# Designing a nanobody against a mycobacterial MerR-type protein

The target is an HTH merR-type domain-containing protein from Mycobacterium.

Target sequence: MRISDLAKSLHLETHVLRHWEDVGLLHPSRSANGYRDYDSEQATRARIIAHCRQAGLSLPVIGALLDRRSPGRAEIIDAELHRLRARERRLRQTRLFLDHVVECRHSLMERCPSCNSYSQTR

Starting nanobody, numbered sequentially rather than by an antibody scheme: QVQLQESGGGLVEAGGSLRLSCLGSGLFNKLDEVGWFRQAPGKEREFVASISRYSSKTNYADSVKGRFTISRDNAKNTVYLQMSSLKPEDTAVYYCAGDDDDEWDVWGQGTQVTVSS

Co-folded model of the target and the binder:
């Protein structure tokens, strides 16, 4: 698979894939005419990196995830899980607030106990 | 515009060594990659080696791994191909090329390398 085909399938520009290669996350081979060739393994790896990036993970964290021998890998993953769980809790609180706002009968949000409760969330 | 000029070709005995140079001018430092290709008589041009301008990551064709080394001198805007353990099969015209946005669209004029048995 050529870099342009892979980038298109991921909705990315080709320079993004070149950057991931430069930082050691991708390892395409070279065809006889000198172009990058992504096999199924490298294409799957690129898809994983793209999904992790969309979820807000940094490239160093993704590098640790993709290499089982990475130093401190378990600590890095655990820290990321804590960050993700905190984000899930905040999103849940916002969703519950919006569910209430749809049903709220108060003329002012400041006068609604449930809306005031949301102002106290962290 | 980018211009590339090769030098260092010649005649060498099998088992010998040569060092090719590729001097770049113009927007040379804006190329994504610089590489070496070769074309033997009656054959298609084939990839030999490349070096990334940003990370100095190198790539080699299987036929030259362990024998050829690509390197760069930023101060001289020059890319080198150190060829060792040369074989008659390495006889070809060697071309320096520049890759911009995954297109090898800048080429030098070529330098002949001949390896005698």
């Amino acid at each position: 698979m050529r870099i342009s085909d892979l980038a298109k399938s991921l909705h990315l520009e080709t320079h993004v894939l070149r950057h991931w290669e430069d930082v050691g996350l991708l390892h395409p081979s070279r065809s006889a005419n000198g172009y990058r060739d992504y096999d199924s393994e490298q294409a799957t790896r690129a898809r994983i990196i793209a999904h992790c990036r969309q979820a807000g993970l940094s490239l160093p964290v993704i590098g640790a995830l993709l290499d089982r021998r990475s130093p401190g890998r378990a600590e890095i993953i655990d820290a990321e899980l804590h960050r993700l769980r905190a984000r899930e809790r905040r999103l849940r609180q916002t969703r519950l607030f919006l569910d209430h706002v749809v049903e709220c009968r108060h003329s002012l949000m400041e006068r609604c106990p449930s809306c005031n409760s949301y102002s106290q969330t962290r | 515009q980018v211009q590339l000029q090769e030098s260092g070709g010649g005649l060498v005995e099998a088992g010998g060594s040569l060092r090719l140079s590729c001097l770049g001018s113009g927007l040379f430092n804006k190329l994504d990659e610089v590489g070496w290709f070769r074309q033997a008589p009656g054959k298609e041009r084939e990839f030999v080696a490349s070096i990334s301008r940003y990370s100095s990551k190198t790539n080699y064709a299987d036929s030259v791994k362990g024998r050829f080394t690509i390197s760069r001198d930023n101060a001289k805007n020059t890319v080198y191909l150190q060829m060792s353990s040369l074989k008659p099969e390495d006889t070809a015209v060697y071309y320096c090329a520049g890759d911009d946005d995954d297109e090898w669209d800048v080429w030098g004029q070529g330098t002949q390398v001949t390896v005698s048995s």

Every structure and binding outcome here comes from computation, not measurement.

## The target's arginines

What happens when the nanobody takes D32G in CDR1 and N59V in CDR2? D32 forms a salt bridge with target R18, and N59 rests against target R30. Computed binding goes down, and the starting design remains the incumbent, the best so far. The variant cannot be placed reliably on the target, so its contacts offer no explanation.

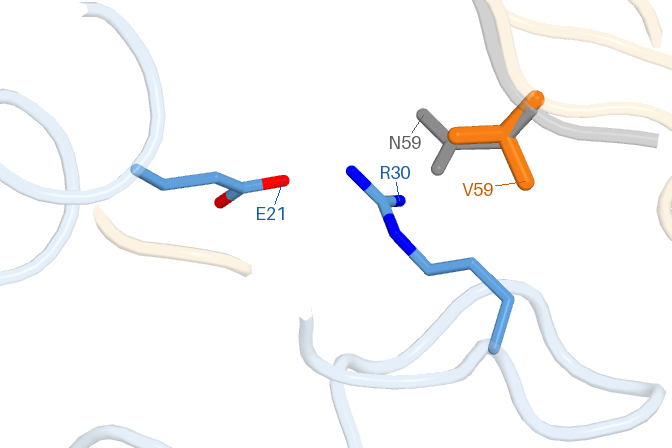
N59V near target E21 and R30, with the old side chain gray, the new one orange and target residues blue. Here and below, any dashes link polar atoms that lie close in one sampled model; the text counts only contacts that most of the models share.

How does the design respond to S56G and D99Q? S56 has no lasting contact, while D99, in CDR3, only grazes target R36. Predicted binding is improved, and both changes enter the incumbent. Q99 hydrogen-bonds to R36, binder E103 gains a hydrogen bond to target Y35, and binder D102 settles against target R18, although D101 loses its salt bridge there. A longer, neutral side chain may fit better in this very acidic loop, but S56G could also contribute.

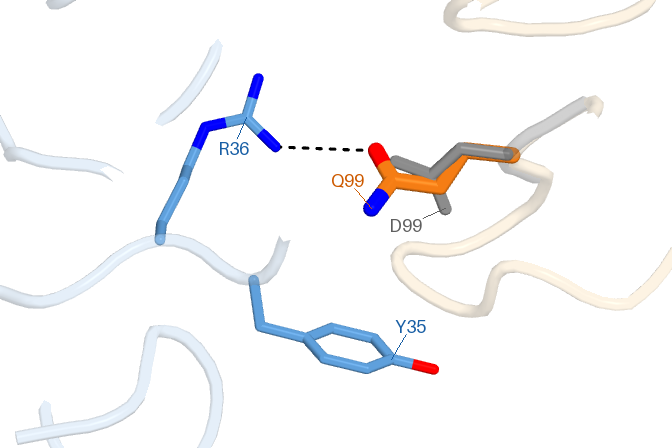
D99Q with target Y35 and R36.

What about D102T with E103D, side by side in CDR3? D102 lies against target I3 and R18, hydrogen-bonds to T14 and pairs with the charges of R18 and R36. E103 holds target Y35. Computed binding goes down, so neither change is kept. No dependable complex emerges, but removing one well-connected carboxylate and shortening its neighbour plausibly disrupts the loop's grip.

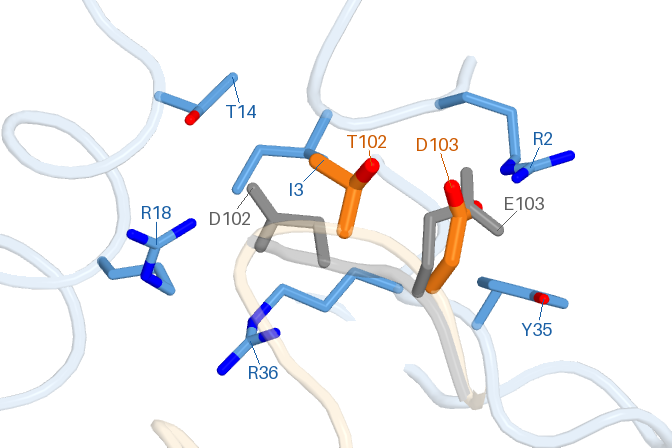
D102T and E103D with target R2, I3, T14, R18, Y35 and R36.

## CDR2 and the CDR3 aspartates

Where do K57R and T58A in CDR2 take the design? K57 leans on target E21 and forms a salt bridge with it, while T58 makes no consistent contact. Predicted binding is improved, and this becomes the incumbent. R57 still lies against E21, though without the salt bridge in this model, and framework F37 gains contact with target N33. Arginine's broad positive group may suit this acidic patch, but the contacts do not clearly explain the gain.

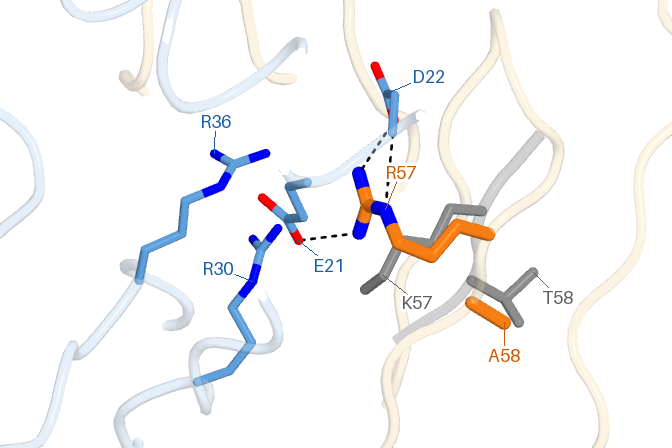
K57R and T58A with target E21, D22, R30 and R36.

What follows from N59S and D101V? N59 sits against target R30, and D101 at this stage only brushes target T14 and R18. Computed binding goes down sharply, and the incumbent stays. S59 hardly reaches R30, and V101 keeps no hold on the target. Those losses look small for such a drop, so the missing negative charge near R18, or an altered loop shape, may be involved.

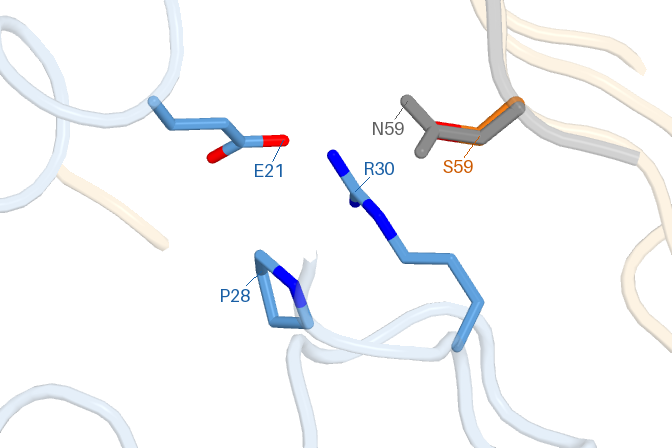
N59S with target E21, P28 and R30.

And if the changes are Y54S and D100R? Y54 skims target D22, and D100 has no regular partner. Computed binding goes up, and both are carried forward. S54 still only skims D22 and R100 finds no partner, but binder W104 gains a backbone hydrogen bond to target Y35. The benefit is probably indirect, perhaps through the way CDR3 sits.

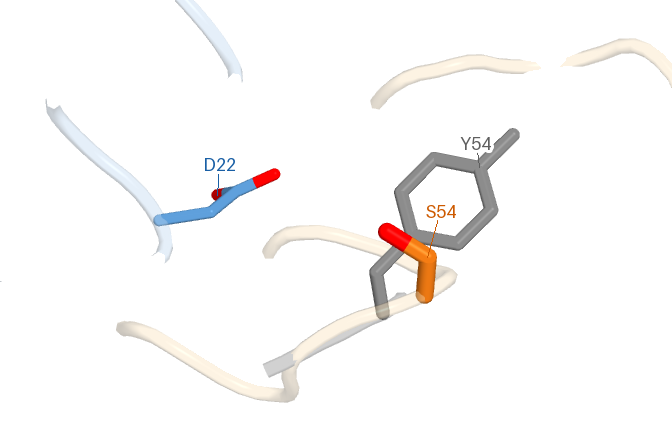
Y54S beside target D22.

## The target's strands and neighbouring helix

What do D32Y and W104V do together? D32 pairs with target R18. W104 covers target G34 and Y35, hydrogen-bonding to the backbone of G34 and through a backbone bond to Y35. Predicted binding is greatly reduced, and the pair is discarded. The variant has no trustworthy placement. Glycine leaves a flat surface that a large ring can cover and valine cannot, a plausible cause, though the bulky Y32 may share the blame.

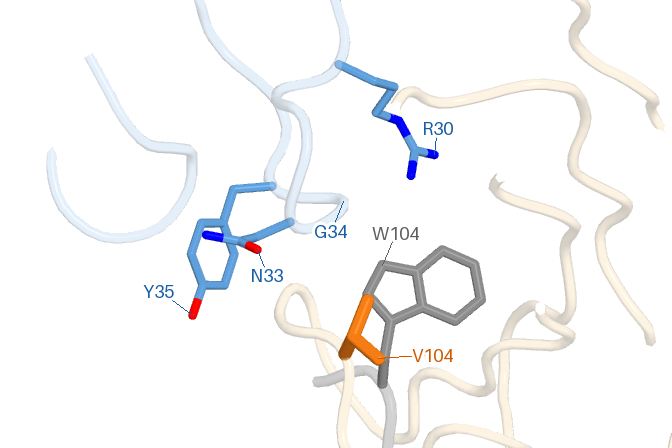
W104V with target R30, N33, G34 and Y35.

How does D32S fare alongside S50D? D32 again starts with its salt bridge to target R18, while S50 lightly touches target R30. Predicted binding is essentially unchanged, so the incumbent stands. S32 only grazes R18, and D50 forms a salt bridge with R30. Meanwhile binder E33 loses its bridge to R30, and D102 its bridge to target R36. The new acid seems to redistribute charge pairs rather than add to them, and D32 appears replaceable in this combination.

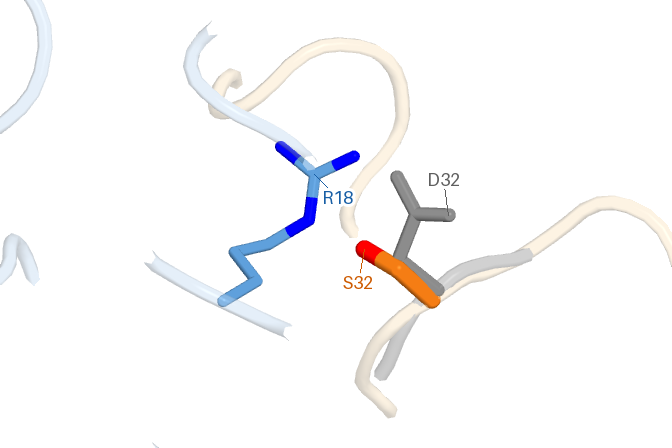
D32S beside target R18.

What comes of R57Y with Q99D, which restores the original aspartate? R57 rests on target E21 and hydrogen-bonds to its backbone, and Q99 hydrogen-bonds to target R36. Computed binding goes down steeply, and neither change survives. Y57 lies across target E21 and D22 and hydrogen-bonds to H27, but D99 lets go of R36, and W104 loses its backbone bond to target Y35. The result fits a preference for glutamine at 99, though the lost positive charge at 57 may matter too.

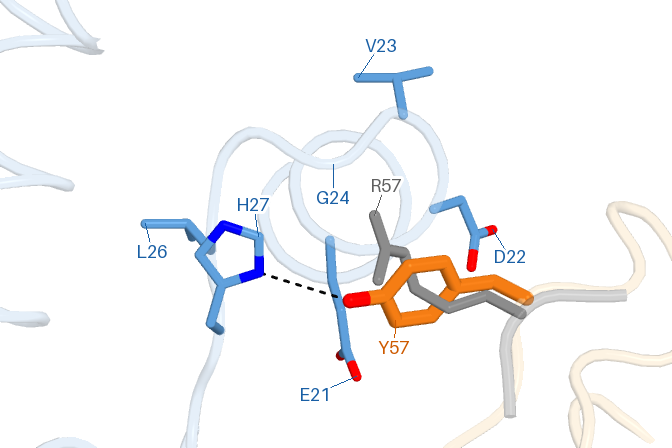
R57Y with target E21, D22, V23, G24, L26 and H27.

What is the effect of S50T, R53L and D105L at once? S50 just reaches target R30, and neither R53 nor D105 holds a contact. Predicted binding is improved, and all three join the incumbent. T50 remains a light touch, and neither leucine engages the target. Elsewhere, R57 now forms salt bridges with target E21 and D22, despite coming near the like charge of R30, while S52 loses a hydrogen bond to D22 and N59 eases off R30. A shift in CDR2 that improves charge pairing may explain the gain.

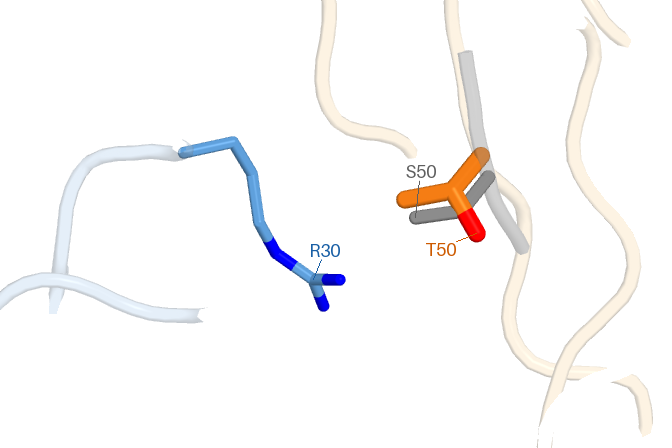
S50T beside target R30.

## The charged patches around target R18 and D22

How do S52D and E103L play out? S52 has a faint contact with target D22, and E103 hydrogen-bonds to target Y35. Predicted binding is reduced by a wide margin, leaving the incumbent in place. D52 puts a negative charge beside D22, and L103 cannot make the side-chain hydrogen bond. Binder F37 also loses target N33, and D101 its salt bridge to R18. Repulsion and a lost polar contact probably compound each other.

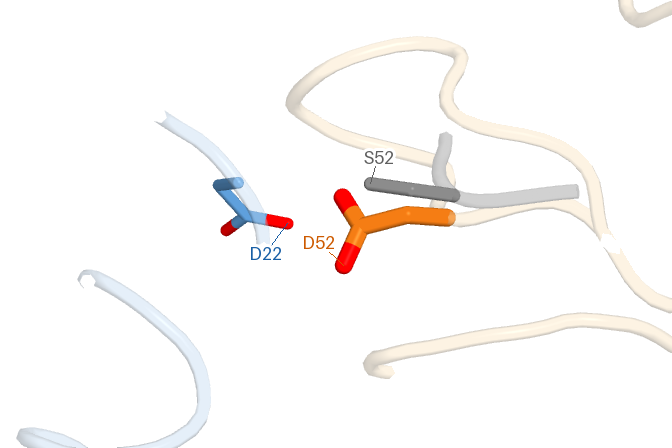
S52D beside target D22.

Suppose the pair is E33D and S52R: what then? E33, in CDR1, bridges target R30 and R36, and S52 grazes target D22. Computed binding goes down, and both changes are dropped. D33 keeps its salt bridges and R52 gains one with D22, but R52 also comes close to target R18 and R36. Binder S55 loses its hold on D22. With both charges nearby on the target, position 52 may best stay small and neutral.

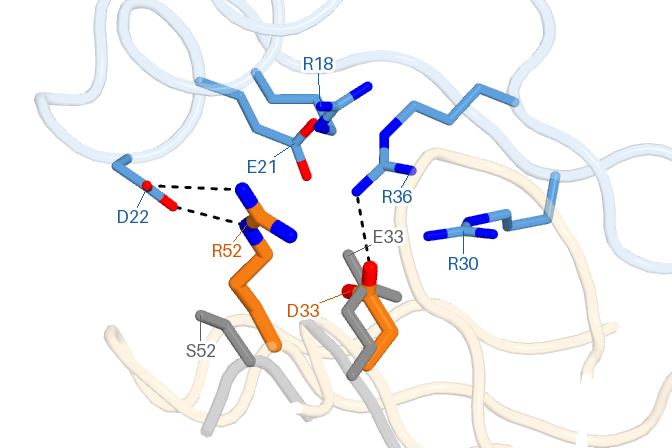
E33D and S52R with target R18, E21, D22, R30 and R36.

What do phenylalanines bring, through R57F and D102F? R57 pairs with target E21 and D22, while also lying near R30 and R36. D102 bonds to target T14, R18 and R36 and touches I3. Predicted binding is much reduced, and the incumbent holds. F57 rests against target D22 and G24, and F102 against I3, T14, R18 and R36, but both positions lose their salt bridges. Nonpolar contact apparently cannot replace charge pairing here, even though binder E33 and S52 pick up bonds to R18.

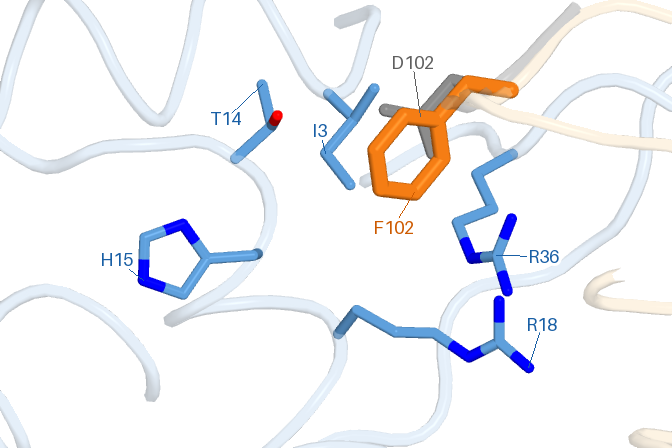
D102F with target I3, T14, H15, R18 and R36.

What results from E33R with S52T? E33 pairs with target R30 and R36, and S52 is in slight contact with target D22. Computed binding goes down a long way, so the changes are set aside. The complex cannot be modelled with confidence. An arginine facing the target's arginines is the likeliest cause, since S52T is chemically mild, although this trial does not separate them.

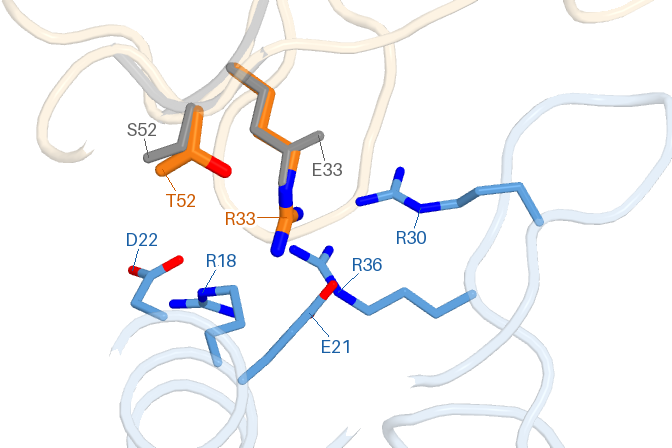
E33R and S52T, laid onto the earlier design's pose, with target R18, E21, D22, R30 and R36.

How does R57Y behave when paired with D102E? R57 holds target E21 and D22, and D102 links target T14, R18 and R36 beside I3. Predicted binding is reduced, and the incumbent is retained. Y57 again hydrogen-bonds to target H27 but offers no charge. E102 keeps its salt bridges yet loses T14, while binder Q99 and D101 lose their bonds to target R36 and R18. The longer acid may unsettle its neighbours, though Y57 could account for the decline.

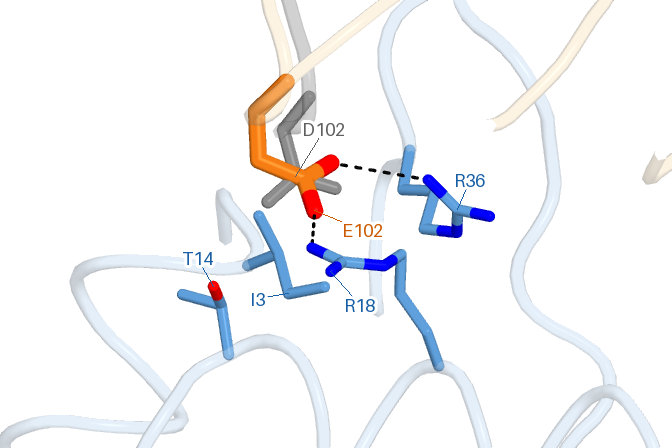
D102E with target I3, T14, R18 and R36.

What happens with R57G and N59G? R57 has its salt bridges to target E21 and D22, and N59 now only brushes target E21, P28 and R30. Computed binding goes down, and the changes are not adopted. Neither glycine maintains a contact. Losing the charge pairs, and perhaps loosening CDR2, probably outweighs any relief from repulsion between R57 and the target's arginines.

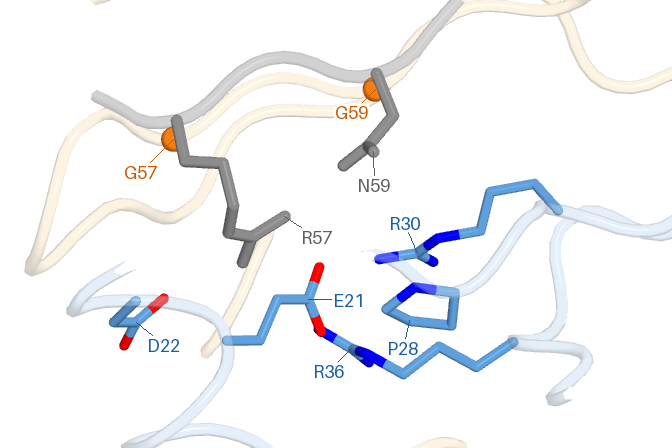
R57G and N59G with target E21, D22, P28, R30 and R36.

## What the target asks of a binder

The best design carries S50T, R53L, Y54S, S56G, K57R, T58A, D99Q, D100R and D105L. Its predicted binding is greatly improved over the start, and its modelled interface is moderately confident.

Final sequence: QVQLQESGGGLVEAGGSLRLSCLGSGLFNKLDEVGWFRQAPGKEREFVATISLSSGRANYADSVKGRFTISRDNAKNTVYLQMSSLKPEDTAVYYCAGQRDDEWLVWGQGTQVTVSS

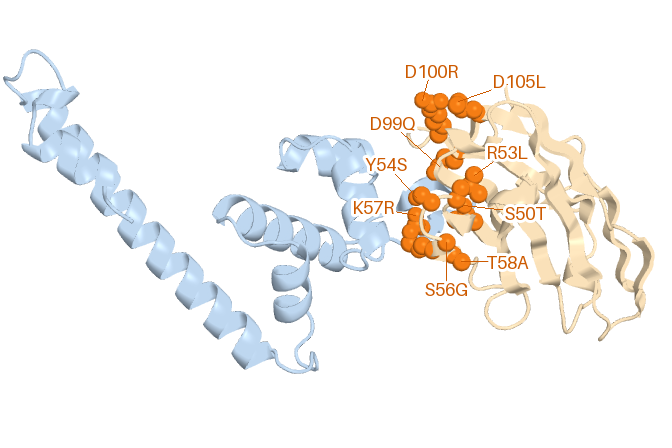
The final complex, with the target pale blue, the binder pale orange and side chains that differ from the start as orange spheres.

The predictions favor acids facing the target's arginines: binder E33 for R30 and R36, D101 for R18, and D102 for R18 and R36, where aspartate also reaches T14. Opposite target E21 and D22, they favor arginine at binder position 57, supported by the small, polar S55. Binder Q99 and E103 supply hydrogen bonds to target R36 and Y35.

Aromatic residues cover the target's stretch from R30 to Y35: binder W104, and framework F37 and F47, the latter with a backbone hydrogen bond to target A32. Those phenylalanines and S55 were never varied, so their importance rests on modelled contacts alone.

Because changes always came in groups, no single one is proven responsible. Still, the predictions argue against a positive charge at binder position 33, either charge at 52, uncharged residues at 57, 101 or 102, aspartate at 99, and replacing N59, E103 or W104. Gains tend to come from keeping the charged and aromatic contacts while adjusting the loop residues around them.